Mutating a minibinder against an eL8/eL30/eS12/Gadd45 domain protein

The target was a ribosomal protein eL8/eL30/eS12/Gadd45 domain-containing protein from the Terrabacteria group.

Target sequence: MNKGALGLAYAARKVVIGQEEVVKALQKKQLHLVLLATDASDNTTKKIKDKTNTYQIQLIHTHTSLDISSAIGKKNIKVIGIKDKGFSMMLK

Starting minibinder, 92 residues: SEEELSPEEVFEEYMRRREGRGIRREDLVDLAVYLIFALLEDEEIRMSIEEIRRRFKRLIKRFSPRLYRLADEVFEEALREYEEIIEEEENQ

Structure prediction before any mutation:
Amino acid sequence: MNKGALGLAYAARKVVIGQEEVVKALQKKQLHLVLLATDASDNTTKKIKDKTNTYQIQLIHTHTSLDISSAIGKKNIKVIGIKDKGFSMMLK
Amino acid sequence: SEEELSPEEVFEEYMRRREGRGIRREDLVDLAVYLIFALLEDEEIRMSIEEIRRRFKRLIKRFSPRLYRLADEVFEEALREYEEIIEEEENQ
């Protein structure tokens, strides 16, 4: 994972953190990409997979919570959404 | 709300968050890739690659002067990474 790009996206205020906020942002069509931790709970994983499919937003589900969280200086982040097309392309 | 950080403000915010932890060469590559996406592809700005390079070098000089000698090498690496990302997107 390009942790540097994720850290930049966070600094630029172009990310949305957490299941509830990501679902709200999907509903508002504000996201270009969602990262879902491989170690997220089954319930979170199912909901995020269902919602990203519904809104036709690309989902990356290959990184751990540790990888995602450390990139932005946080802990226990399971879901993060990307609001910027350029950052989303860097993170694919 | 429309909170849009300029490319320089994004650089500043990222550097501020990294204060005391050190700036790695890889961080500068990611910043350069971001600047290329932000400034080259904007249909209203359409800044040339050489103008983007000059802006990148100015930011390094201001915020990471010890790394200024690496600026051109880092920028060339970032340009290659940008081109790979764009080619990969076009082939999907």
């Amino acid at each position: 994972m390009n942790k540097g790009a994720l850290g930049l996206a966070y600094a630029a205020r172009k990310v949305v953190i957490g299941q509830e906020e990501v679902v709200k942002a999907l509903q508002k069509k504000q996201l270009h990409l969602v990262l879902l931790a491989t170690d997220a709970s089954d319930n979170t994983t199912k909901k995020i997979k269902d919602k990203t499919n519904t809104y036709q937003i690309q989902l990356i589900h290959t990184h751990t919570s540790l990888d995602i969280s450390s990139a932005i200086g946080k802990k226990n982040i399971k879901v993060i959404g990307i609001k910027d097309k350029g950052f989303s392309m860097m993170l694919k | 709300s429309e909170e849009e950080l300029s490319p320089e403000e994004v650089f500043e915010e990222y550097m501020r968050r990294r204060e005391g932890r050190g700036i790695r060469r890889e961080d500068l590559v990611d910043l350069a890739v971001y600047l290329i996406f932000a400034l080259l592809e904007d249909e209203e700005i359409r800044m040339s690659i050489e103008e983007i390079r000059r802006r990148f070098k100015r930011l390094i000089k201001r915020f990471s002067p010890r790394l200024y000698r690496l600026a051109d090498e880092v920028f060339e690496e970032a340009l290659r990474e940008y081109e790979e990302i764009i080619e990969e997107e076009e082939n999907q």

Every structure and binding outcome described here was predicted by computer, and none was measured.

The first mutant combined Y34I and F37S in the binder's second helix, and it was expected to reduce affinity sharply. In the starting design, Y34 lay against target F87, and F37 covered target G86, M89 and M90. With both rings gone, the binder could not be placed reliably on the target, perhaps because too little hydrophobic surface remained. The starting design stayed as the baseline.

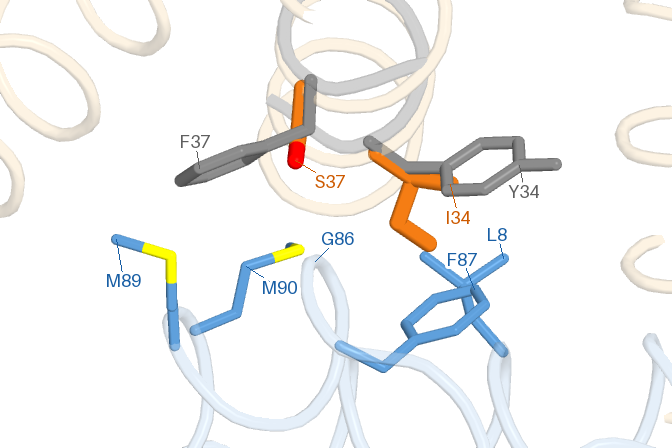
F37S and Y34I overlaid on the starting pose, with old side chains in gray, new ones in orange, and target L8, G86, F87, M89 and M90 in blue. The close-ups each come from a single predicted structure, whose polar contacts are dashed; the text counts only contacts that most of the models share.

Y14F in the first helix and D30N in the second were together expected to enhance affinity greatly. F14 rested on target G7 and L8 as the tyrosine had, and N30 kept the aspartate's hydrogen bond to target N2, so the contacts offered no explanation. Shedding a hydroxyl and a charge may have made these side chains easier to bury, though the pairing hid each one's share. This mutant became the baseline.

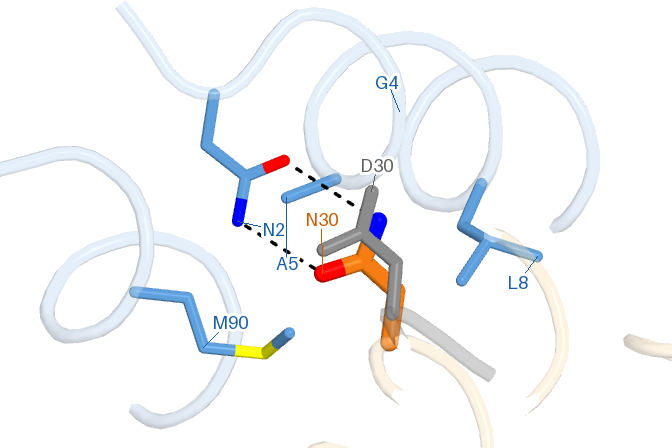
D30N beside target N2, G4, A5, L8 and M90.

Next came E4I, in the binder's N-terminal loop, with F37M, a pair expected to reduce affinity substantially. I4 only grazed target K14, where E4 had formed a salt bridge, while M37 still reached target G86, M89 and M90. Elsewhere, binder E13 traded its packing against target A11 for a salt bridge to target R13, binder R17 left target Y10, and binder Y34 picked up target M90. The lost charge, the lost ring or both could have been responsible.

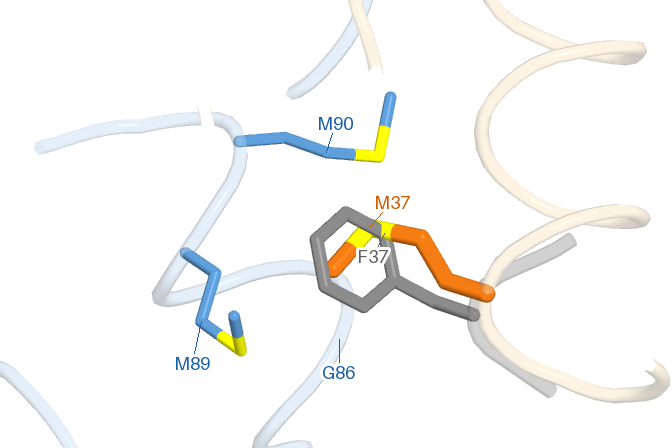
F37M with target G86, M89 and M90.

On its own, E4W was expected to reduce affinity. The tryptophan hardly met target K14 and could not replace the glutamate's salt bridge. That suggested a negative charge was more useful than bulk beside this lysine, and the baseline kept E4.

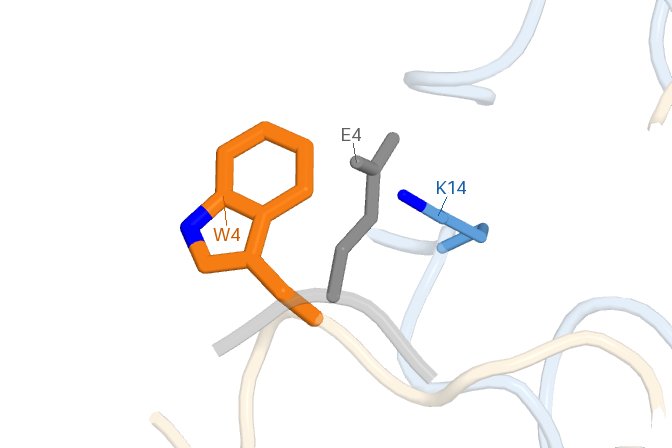
E4W near target K14.

Pairing R17M in the first helix with the reversion N30D was also expected to reduce affinity. M17 lay against target Y10 and A11 as the arginine had, and D30 still hydrogen-bonded to target N2. The contacts did not account for the drop. Restoring the charge at position 30 was a possible cause, but this mutant alone could not separate the two mutations.

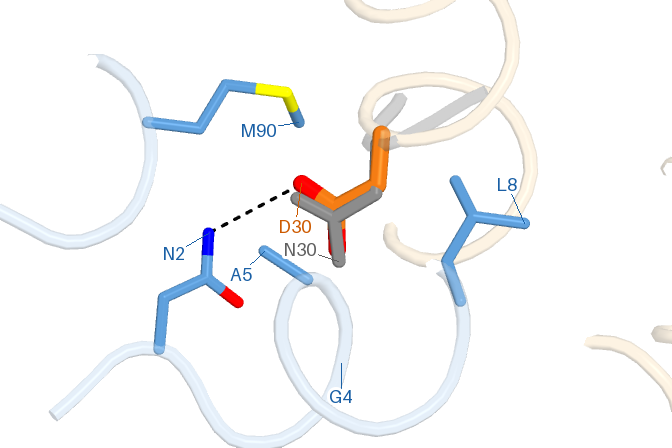
N30D among target N2, G4, A5, L8 and M90.

V33Y, in the second helix, was expected to reduce affinity severely. The valine had sat against target M90, whereas the tyrosine mutant had no dependable bound arrangement. Position 33 lies about a helical turn from both binder N30 and F37, and there was probably no room between them for a large ring.

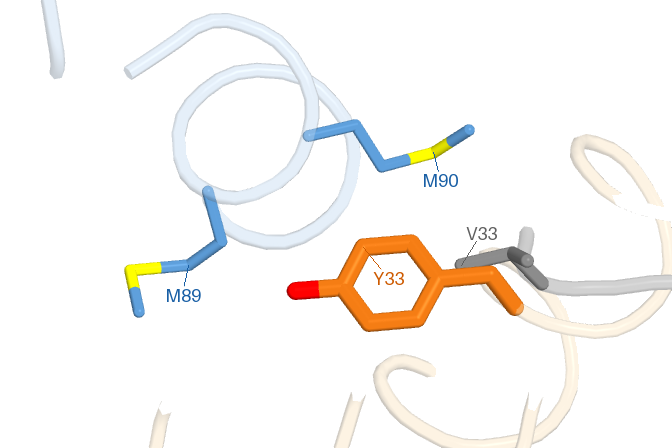
V33Y next to target M89 and M90.

A mutant carrying F37L and, in the fourth helix, E81P was expected to reduce affinity by a wide margin. F37 had spanned target G86, M89 and M90, while E81 had only brushed target N2. After the changes, the prediction settled on no convincing complex. Leucine may have been a poor substitute for the flat ring, and proline may have disrupted the helix.

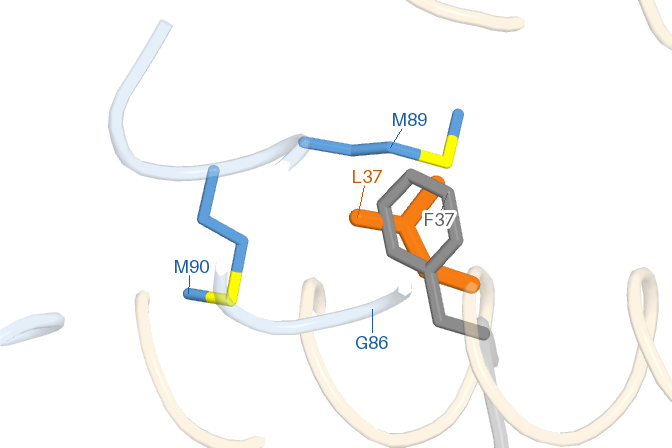
F37L with target G86, M89 and M90.

F37Y alone was expected to reduce affinity sharply. Tyrosine met the same target residues as phenylalanine, G86, M89 and M90, so no lost contact explained the result. The only chemical difference was a hydroxyl, which may have crowded this nonpolar patch or been buried without a hydrogen-bond partner.

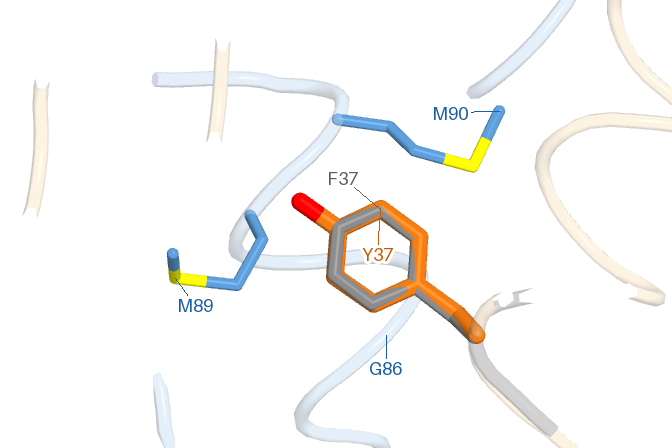
F37Y against target G86, M89 and M90.

Together, Y34F and the fourth-helix mutation I85T were expected to reduce affinity greatly. F34 stayed on target F87, but T85 touched only target M89, where isoleucine had also reached M90. A smaller, more polar side chain plausibly covered the methionines less well, although losing the hydroxyl of binder Y34 could have mattered too.

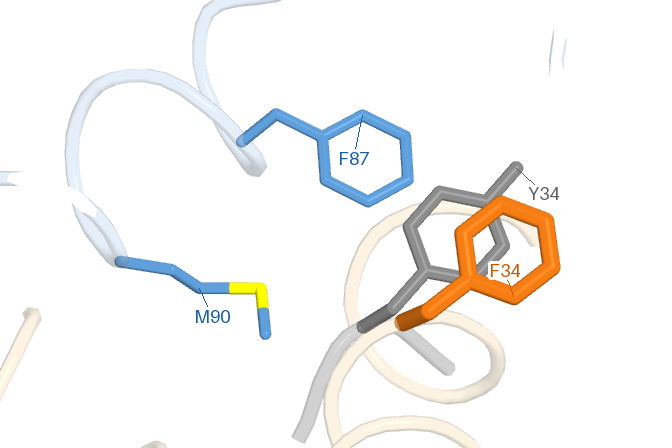
Y34F beside target F87 and M90.

Y34L combined with F37Y was likewise expected to reduce affinity steeply. L34 still met target F87, while Y37 held on to target G86 and M89 but lost M90. In the first helix, binder E13 gained a salt bridge to target R13, and binder R17 came close to that same positive charge. Since F37Y had been very costly by itself, the effect of the leucine remained unclear.

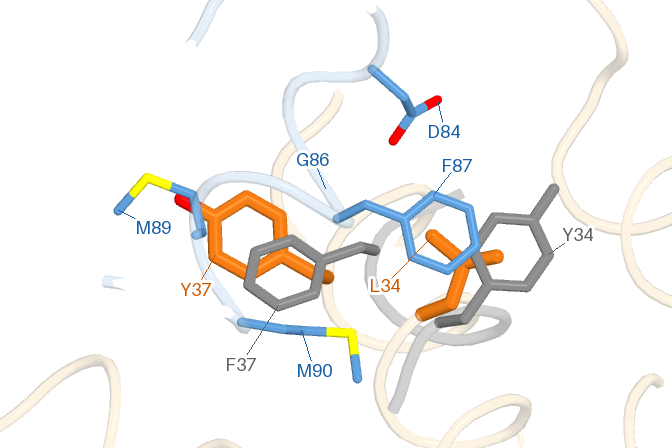
F37Y and Y34L with target D84, G86, F87, M89 and M90.

The next mutant, F14D with N30R, was expected to reduce affinity heavily. D14 kept target L8 but lost G7, and R30 lay against target G4 and L8 without the hydrogen bond to N2. Binder L5, E13 and R17 lost their packing against target A12, A11 and Y10, respectively, although binder E89 gained a salt bridge to target K92. Placing charges beside a leucine probably unsettled this largely nonpolar part of the interface.

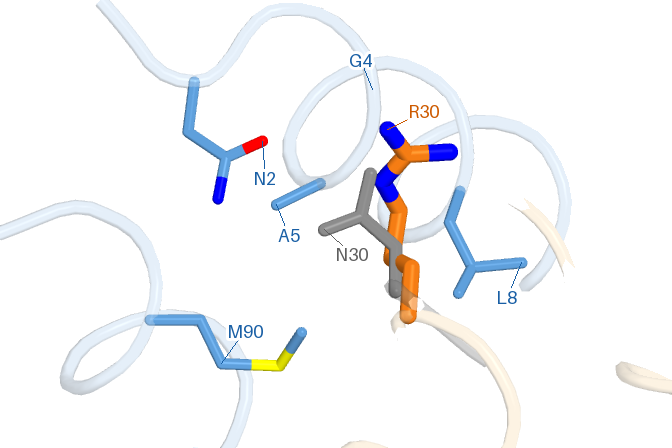
N30R among target N2, G4, A5, L8 and M90.

Made by itself, R17M was expected to enhance affinity, and it joined the baseline. Arginine had touched target Y10 and A11, while methionine in this prediction touched only A11, so added contact was not the reason. An uncharged side chain may have better suited a nonpolar spot near the positive target R13. The result also pointed to N30D as the liability when the two mutations were paired earlier.

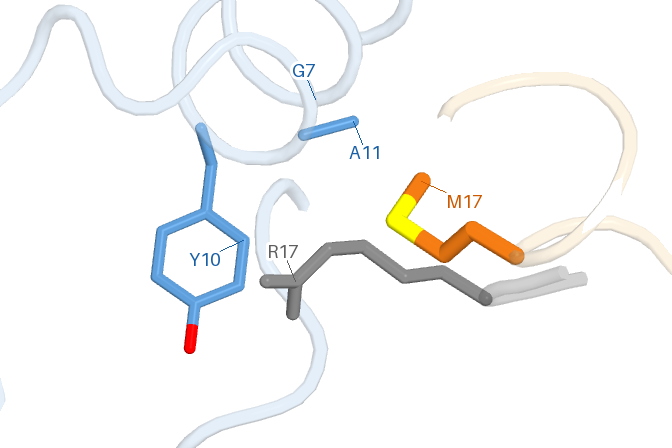
R17M near target G7, Y10 and A11.

E13R with the reversion M17R, both in the first helix, was expected to reduce affinity. Binder E13 had rested on target A11, but the new arginine at that position leaned against target R13, bringing like charges together. Binder R17 found no lasting contact, and binder F14 lost target A11. Giving up the methionine was a likely cost, perhaps compounded by the cluster of positive charge.

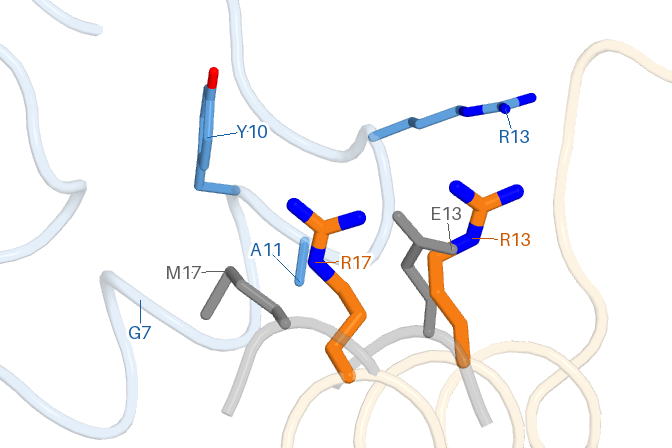
E13R and M17R with target G7, Y10, A11 and R13.

When E13R was paired instead with V10A, a turn away in the same helix, the mutant was expected to enhance affinity. A10 kept the valine's contact with target A12. Binder R13 hydrogen-bonded to the backbone of target A11 and lay against target A11 and R13 despite the like charge, and binder N30 gained target A5. The smaller alanine may have let the helix settle so that the arginine could reach the backbone, but neither mutation was tested alone. Both entered the baseline.

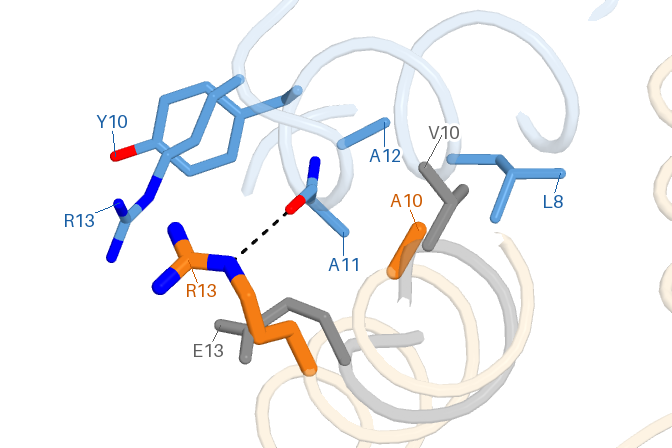
E13R and V10A with target L8, Y10, A11, A12 and R13.

V33I and the loop mutation E43P were expected to leave affinity about the same. I33 sat on target M90 as valine had, position 43 made no consistent target contact in either form, and binder M17 picked up target I72. Position 33 apparently had room for one more carbon, and the baseline was kept.

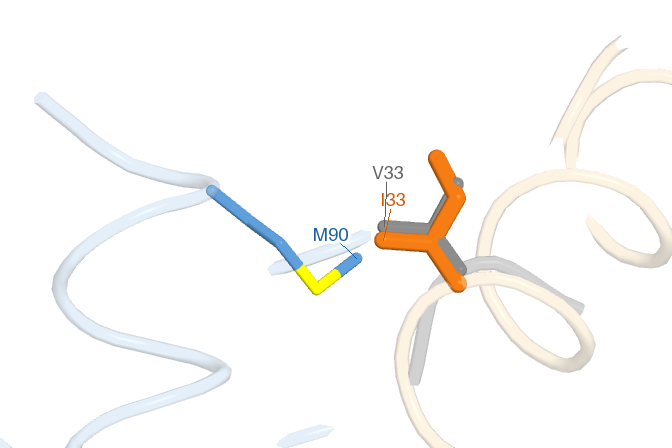
V33I beside target M90.

Combining V33I with I85L was also expected to make little difference to affinity. I33 again met target M90, and L85 preserved the contacts with target M89 and M90. Binder M17 added target G7 and I72 without evident benefit. Similar aliphatic side chains seemed to serve about equally well here, and neither mutation was carried forward.

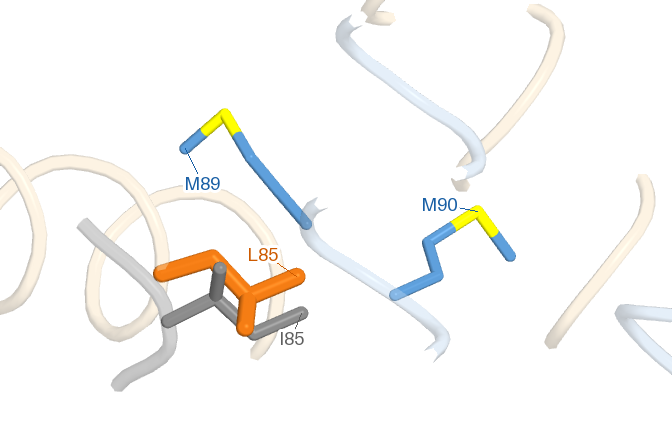
I85L against target M89 and M90.

S6T, in the N-terminal loop, together with M17R was expected to reduce affinity. Neither residue at position 6 engaged the target steadily. R17 retained the methionine's contacts in this baseline, target Y10 and A11, and added a hydrogen bond to the backbone of target I72. The contacts therefore did not explain the loss, but it agreed with the earlier preference for methionine over arginine.

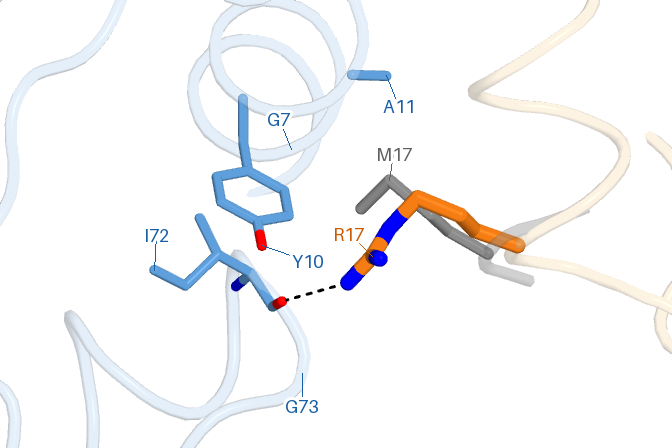
M17R with target G7, Y10, A11, I72 and G73.

The pair M17Y and N30M was expected to reduce affinity greatly. Y17 left target Y10 and A11 and merely skimmed target A71, I72 and G73. N30 had hydrogen-bonded to target N2 and touched A5 and M90, whereas M30 lay against target G4, A5 and L8. Binder L31 also moved onto target L8. The new nonpolar contacts apparently could not make up for the lost hydrogen bond, the displacement at position 17, or both.

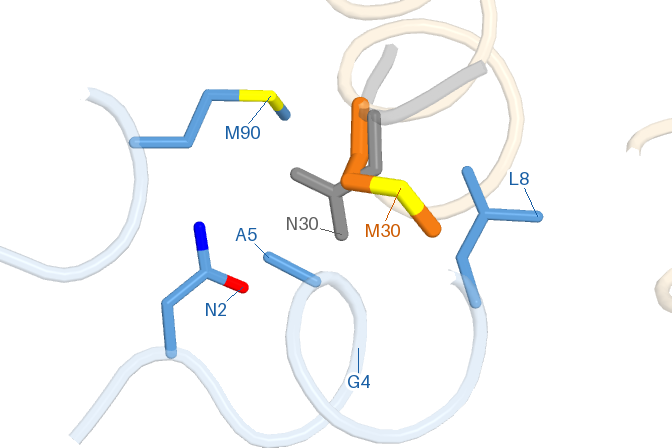
N30M among target N2, G4, A5, L8 and M90.

L31V, in the second helix, was expected to reduce affinity. Valine made fuller contact with target L8 than leucine had, so the interface gave no obvious reason. Its branching near the backbone is less favorable in a helix and may have disturbed the binder's own packing.

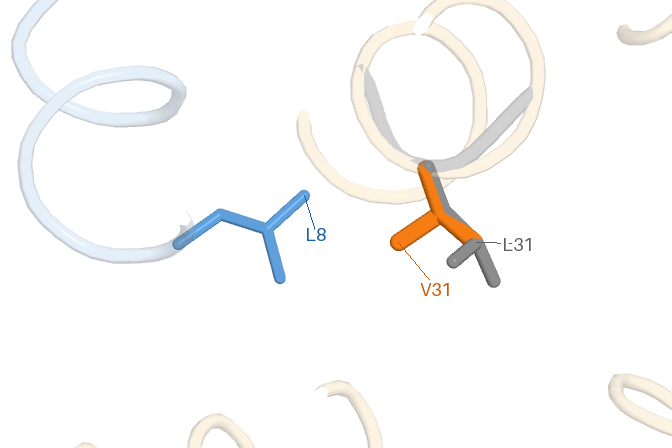
L31V next to target L8.

The best design overall carried V10A, E13R, Y14F, R17M and D30N. Together these were expected to enhance affinity greatly over the start, and the interface was predicted with confidence.

Final sequence: SEEELSPEEAFERFMRMREGRGIRREDLVNLAVYLIFALLEDEEIRMSIEEIRRRFKRLIKRFSPRLYRLADEVFEEALREYEEIIEEEENQ

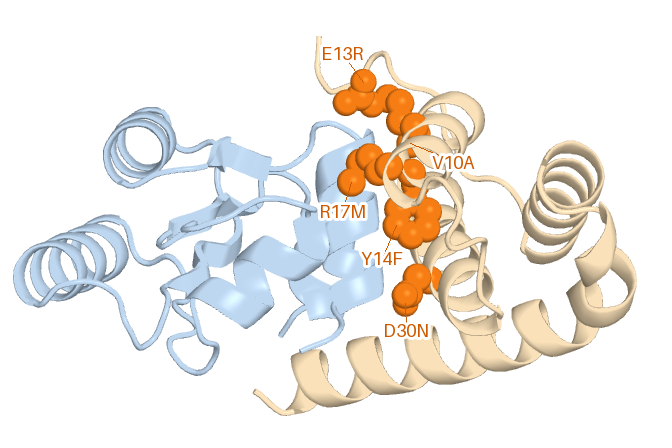
The whole final complex, with the target in pale blue, the binder in pale orange, and side chains that differ from the start as orange spheres.

The predictions favored a binder that covered two largely nonpolar helical patches on this target. On the patch formed by target G86, F87, M89 and M90, they favored phenylalanine at binder position 37, where even an added hydroxyl was costly. Moderate aliphatic side chains suited the neighboring sites: valine or isoleucine at 33, and isoleucine or leucine at 85. Tyrosine at 34, against target L8 and F87, was the safest choice, although it was never changed alone.

On the patch running from target N2 to R13, the predictions favored a neutral hydrogen-bonding asparagine at binder position 30 and a flexible, uncharged methionine at 17. Phenylalanine at 14, alanine at 10 and an arginine at 13 that reached the target backbone were favored too, on the evidence of paired mutations. At the edges, the best design kept binder E4 and E89, glutamates able to pair with target K14 and K92.

The predictions argued against replacing binder F37, putting a ring at 33, placing charges at 14 and 30, returning to arginine at 17, or using valine at 31. Extra contacts alone were a poor guide to predicted affinity, which seemed to depend more on matching each side chain's size and polarity to its site.